# A nanobody on the helical face of a rhodanese-like protein

The surface covered by the nanobody was largely helical, a patch of leucines bordered by arginines and small polar side chains. It belonged to a rhodanese-like domain-containing protein from Saprospirales.

Target sequence: MANKAEQCPVSRWQLLKGLLNNLSPEAFRQVIATQPGITVIDVRTAEEFAANHIDGAINIDYLALDFLDCIEKLDPQRTYLVYCRSGRRSVRAATLMRNGGFKAVYHLDGGYANWDGEIPLSS

Starting nanobody: QVQLQESGGGLVQAGGSLRLSCAASGTTLSNFVVGWYRQAPGKERELVAGINSSGYTFYADSVKSRFTISRDNAKNTVYLQMNSLKPEDTAVYYCAAVNERDLDPLYWGQGTQVTVSS

The two are predicted to dock like this:
């Protein structure tokens, strides 16, 4: 692409991310472990999700035409954990959810690409 | 045409204060996320503070407790109050804004110089 970090795309992402509730992978795992019914949303493509994902996550593809329709079916009073591969899509998804009245939306900092540990690929 | 214009920069002694303003024309900022960035000579531009349309704010660790971002939608203006200034705060300060619903594009101001002398 154009010169990396000429700031436009990275700067916007940093601004939106700064206004979110960002969790480290360790904090994300801790929330899942202590709240076993919590909803984890993988906003990657269906193909990415089928290849591997955080165990128990549901897939709502941020890039799909029906993304907002899917989000609008969710209960906005519940807590959601949201991730994508690197954080680009999930920062935007989480921002839209907050603006849509969702009370508690948490974002996986660094995305699935920085996800370490023993969570099984695909389940 | 959407334009952002920063003002309020200048020369100030360490420990002093400045208030920067970011005034918009060609759009209303009420539905925008707005950030202040800074760029010192030879360094990359860094995000220092942000505010969304609901008034939620965040700050970089380097400026936390010293800087306050605020918005006045009636004046279509976002402010950065900078207190307890340090020589390390010397930079060109830029305002940037993105529509909260569209999330694209990010609009930039032209920048205002802040120089903090010891």
């Amino acid at each position: 692409m154009a010169n990396k970090a000429e700031q436009c795309p990275v700067s916007r992402w940093q601004l939106l991310k700064g206004l979110l509730n960002n969790l480290s992978p360790e904090a994300f795992r801790q929330v899942i472990a202590t709240q076993p019914g919590i909803t984890v949303i993988d906003v990657r493509t269906a193909e990415e999700f089928a290849a591997n994902h955080i165990d128990g996550a549901i897939n709502i593809d941020y890039l799909a035409l029906d993304f907002l329709d899917c989000i609008e079916k969710l209960d906005p009073q519940r807590t959601y954990l949201v991730y994508c591969r690197s954080g680009r899509r999930s920062v935007r998804a989480a921002t839209l959810m907050r603006n849509g009245g969702f009370k508690a939306v948490y974002h996986l900092d660094g995305g699935y690409a920085n996800w370490d540990g023993e969570i099984p690929l695909s389940s | 045409q959407v334009q952002l214009q920063e003002s309020g920069g200048g020369l100030v002694q360490a420990g002093g204060s400045l208030r920067l303003s970011c005034a918009a024309s060609g759009t209303t900022l009420s539905n925008f996320v707005v950030g202040w960035y800074r760029q010192a000579p030879g360094k990359e531009r860094e995000l220092v503070a942000g505010i969304n349309s609901s008034g939620y704010t965040f700050y970089a660790d380097s400026v936390k407790s010293r800087f306050t971002i605020s918005r006045d939608n009636a004046k279509n203006t976002v402010y950065l109050q900078m207190n307890s200034l340090k020589p390390e705060d010397t930079a060109v300060y830029y305002c940037a804004a993105v529509n909260e619903r569209d999330l694209d594009p990010l609009y930039w101001g032209q920048g205002t110089q802040v120089t903090v002398s010891s």

All structures and changes in binding described here were computed predictions, and none was measured. Numbering runs sequentially along each chain rather than by an antibody scheme. Each step applied several swaps to the incumbent, the best design so far.

## The leucine patch and its borders

Step 1 made the swaps G50D, Y56W and A96L, and the predicted outcome was a steep decline in binding. Binder Tyr56 had rested on target Leu19, while Gly50 and Ala96 had grazed target Leu15. The variant could not be placed reliably. A carboxylate beside leucines may have been costly, though either bulky swap could also have contributed.

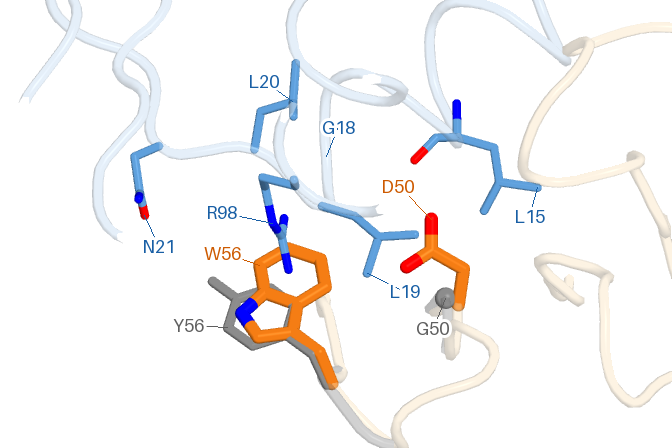
Y56W and G50D overlaid on the earlier pose near target Leu15 and Leu19, with old side chains gray, new ones orange and target residues blue. In every panel, a dashed line is a polar contact in that particular model; the text follows the consensus of the predictions, so the two can differ.

In the I51V, Y56H, V98F and D104P variant of step 2, the modelled hold on the target was far weaker. Binder Val98 and Asp104 had both lain against target Arg12, the aspartate forming a salt bridge. No dependable complex emerged, perhaps because proline removed that charge while phenylalanine crowded the arginine.

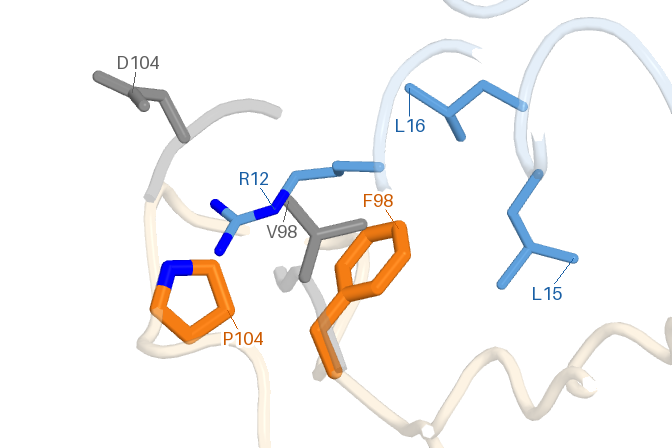
V98F and D104P beside target Arg12, Leu15 and Leu16.

The step 3 variant, V33I, Y56R, F58A and E100L, was expected to bind far more weakly than the incumbent. Binder Phe58 had covered target Gly18 and Leu19, a surface that alanine would probably leave exposed. The new contacts were too uncertain to confirm this.

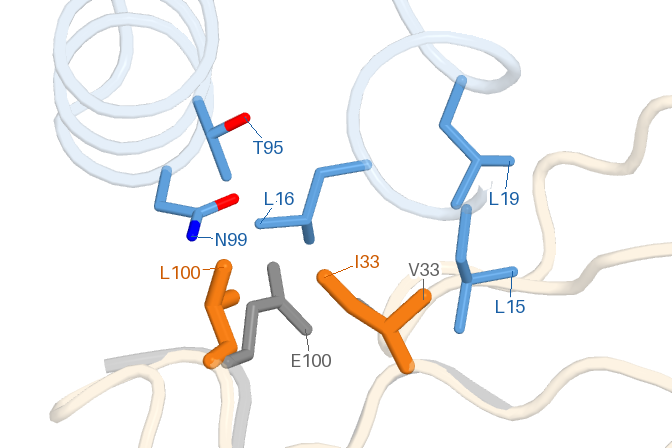
V33I and E100L overlaid on the earlier pose near target Leu15, Leu16 and Asn99.

With Y56T, F58L, A96N and E100T in place at step 4, predicted engagement was far worse. Both aromatic rings that had lain on target Leu19 were gone, and a polar amide replaced the alanine near target Leu15. Thinner hydrophobic cover was a plausible cause, although the binder's position was unresolved.

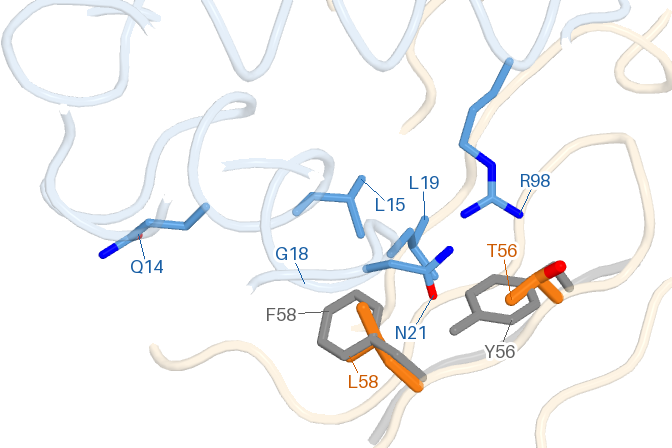
F58L and Y56T beside target Gly18, Leu19 and Asn21.

Carrying Y56R, F58L and L106M at step 5, the binder was predicted to bind worse than the incumbent. Its Arg56 hydrogen-bonded to target Asn21 and the Leu19 backbone, but approached the like charge of target Arg98. Binder Leu58 kept the contacts of phenylalanine, whereas Met106 retained target Arg12 and lost Ser11. The whole binder shifted, parting framework Tyr37 from target Ser11 and framework Leu47 from target Gln14. These losses may have outweighed the new bonds.

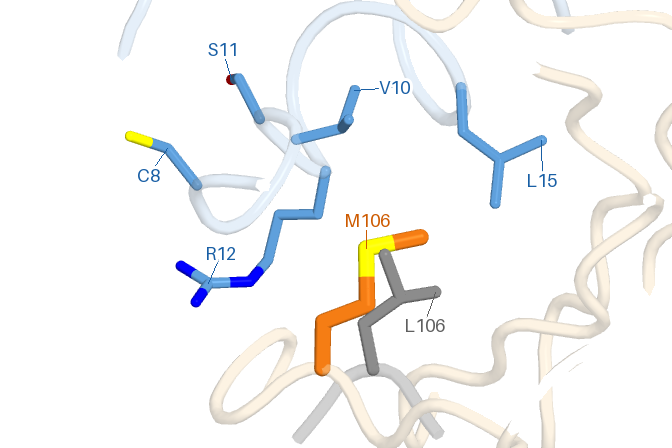
L106M beside target Ser11 and Arg12.

## CDR1, CDR3 and the neighbouring arginines

The set V34P, Y56R and L103N, in step 6, fell far below the incumbent in predicted binding. Binder Leu103 had spanned target Leu16, Arg92 and Leu96, with its backbone bonded to target Arg12. Asparagine would suit that largely nonpolar site poorly, and proline might distort the strand at position 34, but no credible arrangement was obtained to test either idea.

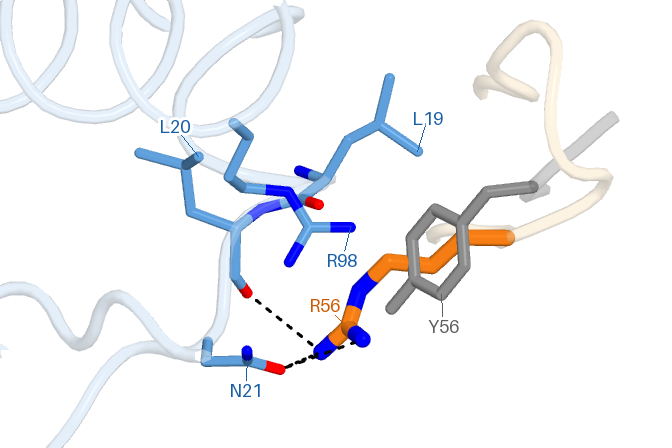
Y56R beside target Leu19, Asn21 and Arg98.

Step 7 introduced V33N, V34S and L103P, and the result was a large computed decline. Binder Val33 had touched target Leu15, Leu16 and Leu19, so this set replaced two central hydrophobic side chains, Val33 and Leu103, at once. That may explain why the variant found no settled position.

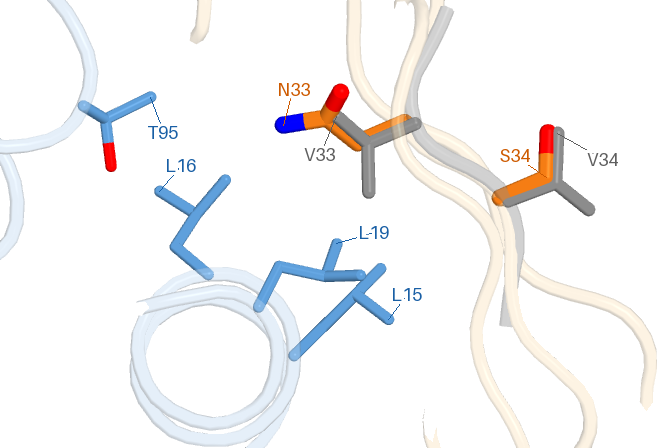
V33N and V34S overlaid on the earlier pose near target Leu15, Leu16 and Leu19.

In the G35F, T57R and D104N variant of step 8, the predicted hold was much weaker. Binder Gly35 had only brushed target Leu15, and there may have been no room for a ring. Asn104 also lacked the charge that had paired with target Arg12. The placement was too doubtful to separate these effects.

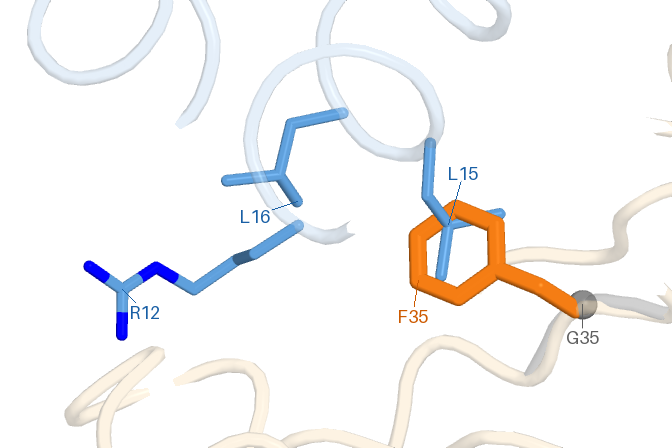
G35F overlaid on the earlier pose near target Arg12, Leu15 and Leu16.

## The edge from target Leu19 to Asn99

The step 9 variant, Y56R, F58A, E100L and L106M, was expected to show far weaker binding. It gave no trustworthy complex, as in step 3, with which it shared three swaps. Lost cover over target Gly18 and Leu19 was again a possible cause, though F58A was never separated from E100L.

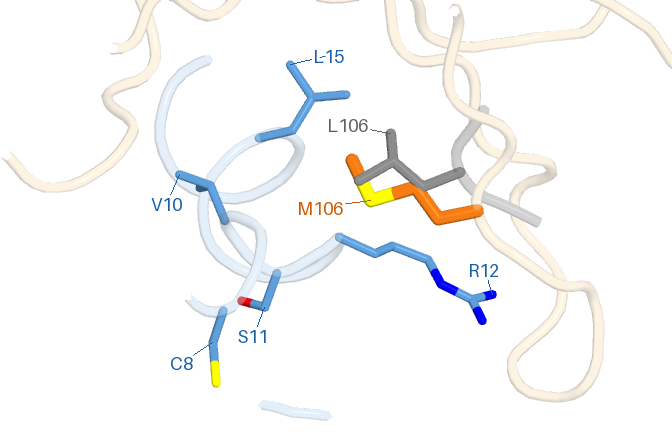
L106M with target Ser11, Arg12 and Leu15.

With V33I, S53V and F58L in place at step 10, the target was predicted to be better engaged, and this variant replaced the starting design as incumbent. Binder Ile33 lay on target Leu15 and Leu16 but no longer Leu19, Val53 just reached target Asn99, and Leu58 still covered target Gly18 and Leu19. The aliphatic side chains may have fitted more snugly, but these small contact changes did not clearly explain the gain.

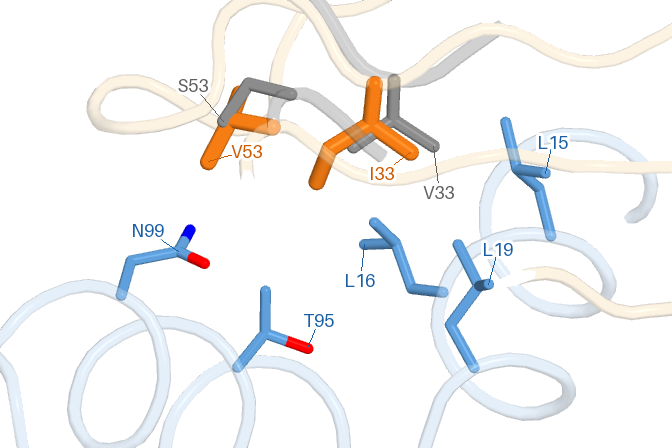
V33I and S53V beside target Leu15, Leu16 and Asn99.

Carrying Y56R, E100M and L106M at step 11, the binder was predicted to bind better, and all three swaps were kept. Its Tyr56 had by then been leaning on target Arg98. Arg56 lay on target Leu19 and hydrogen-bonded to that residue's backbone and to target Asn21, despite the nearby positive charge. Binder Met100 gave up a side-chain hydrogen bond to target Asn99 but packed there and kept the backbone bond. Binder Met106 preserved contact with target Ser11 and Arg12, and Asn52 newly met target Leu19. Y56R and L106M had both featured in the decline at step 5, so their value probably depended on the surrounding residues.

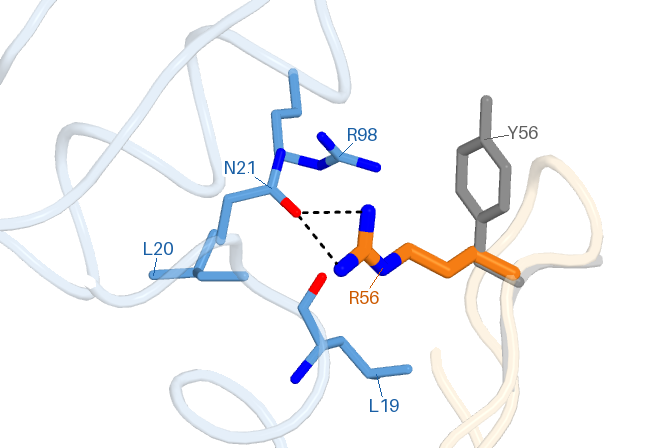
Y56R with target Leu19, Leu20, Asn21 and Arg98.

The set N52D, T57E, M100Y and P105E, in step 12, outperformed the incumbent in predicted binding and succeeded it. Binder Asp52 exchanged contact with target Leu19 for a salt bridge to Arg98 and packing on Asn99, plausibly easing the repulsion felt by binder Arg56. Tyr100 lost the backbone bond but spread across target Leu96, Asn99 and Gly100. Binder Ile33 and Val53 closed on target Asn99, the valine adding a backbone hydrogen bond, while both new glutamates stayed peripheral. In return, binder Leu103 left target Leu96, and Asp104 moved its salt bridge from target Arg12 to Arg92. No single swap could be credited.

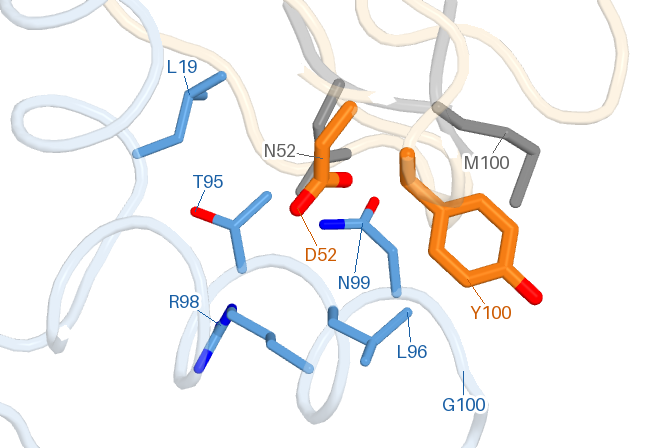
M100Y and N52D beside target Leu96, Arg98, Asn99 and Gly100.

## The loops around target Arg98 and Asn99

Step 13 made the swaps V53T, R56K, E57T and Y100L, with essentially no change in predicted binding, so the incumbent stayed. Binder Lys56 reproduced the hydrogen bonds of arginine, and Thr53 added one to target Asn99. Leu100 reached only target Asn99, while binder Leu103 regained target Leu96 at the expense of Leu16. The gains and losses apparently balanced.

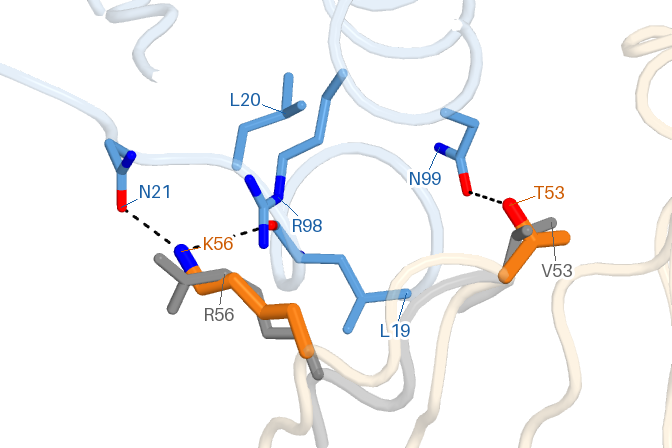
R56K and V53T beside target Leu19, Asn21, Arg98 and Asn99.

In the S54V, N99S and Y100L variant of step 14, the modelled hold was about the same, and the swaps were not kept. The binder's own position 99 made no consistent contact before or after. Its Val54 and Leu100 both rested on target Asn99, and Asp104 recovered its salt bridge to target Arg12, perhaps offsetting the loss of the broad tyrosine ring.

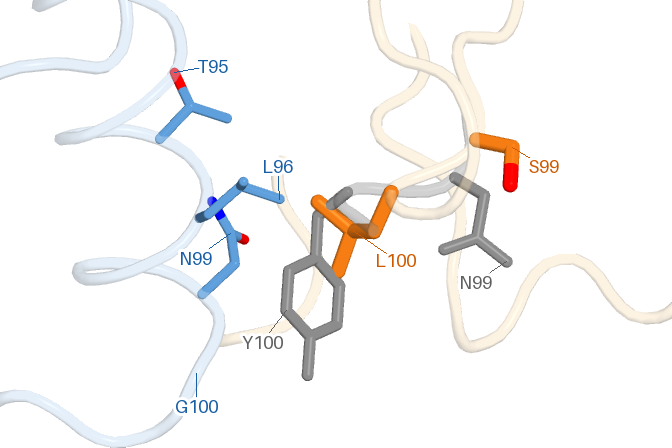
Y100L and N99S near target Thr95, Leu96 and Asn99.

The step 15 variant, G50D, R56K and Y100F, was expected to bind far more weakly and was set aside. Its contacts could not be assigned. Lys56 had been tolerated in step 13 and phenylalanine preserved a ring, so suspicion fell on G50D, shared with step 1. Aspartate there would probably force both bulk and charge against target Leu15 and Leu19.

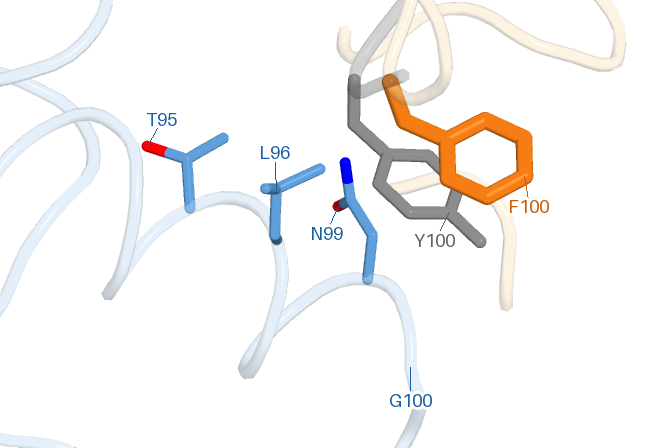
Y100F beside target Leu96, Asn99 and Gly100.

With S54V, E57T and Y100L in place at step 16, predicted engagement roughly matched that of the incumbent, which was retained. Binder Val54 and Thr57 only skimmed the target, and Leu100 again met target Asn99 alone. Binder Leu103 took over target Leu96, Val98 returned to target Arg12, and Arg56 bonded to the backbone of target Arg98, which may have made up for contacts lost at binder positions 33, 100 and 104.

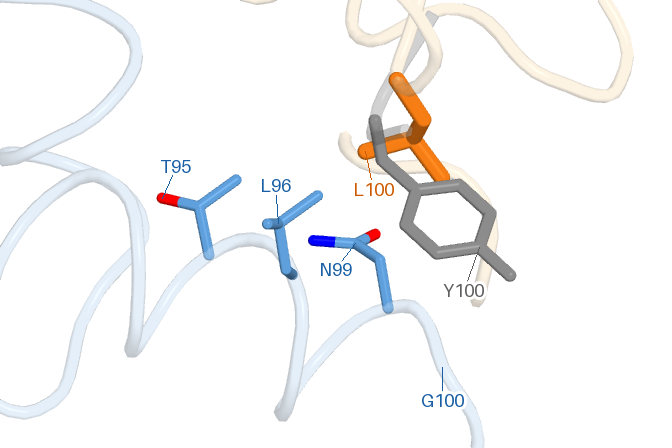
Y100L with target Thr95, Leu96, Asn99 and Gly100.

## The interface as a whole

The best design came from step 12 and was predicted to bind far better than the start. It carried V33I, N52D, S53V, Y56R, T57E, F58L, E100Y, P105E and L106M.

Final nanobody: QVQLQESGGGLVQAGGSLRLSCAASGTTLSNFIVGWYRQAPGKERELVAGIDVSGRELYADSVKSRFTISRDNAKNTVYLQMNSLKPEDTAVYYCAAVNYRDLDEMYWGQGTQVTVSS

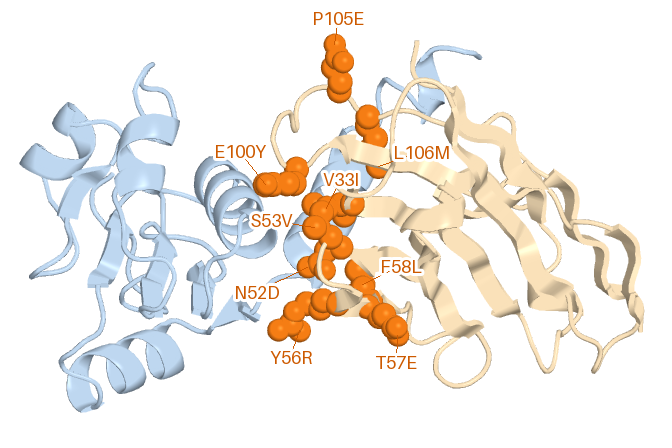
The whole final complex, with the target pale blue, the binder pale orange and side chains that differ from the start as orange spheres.

The predictions favoured aliphatic cover over the target's leucine patch, supplied by binder Ile33, Leu47, Leu58 and Leu103. At one border, framework Tyr37 and Trp108 met target Ser11, Met106 lay on target Arg12, and an acidic residue at 104 paired with a target arginine. At the other, they favoured binder Asp52 opposite target Arg98, with arginine or lysine at 56 reaching target Asn21 and the Leu19 backbone. Target Asn99 accepted valine or threonine at binder position 53 and tyrosine or leucine at 100.

Because swaps always came in groups, the things to avoid remained inferences. The predictions disfavoured designs with charge or bulk at binder Gly35, Gly50 or Ala96, alanine at 58, asparagine at 33, asparagine or proline at 103, or no negative charge at 104.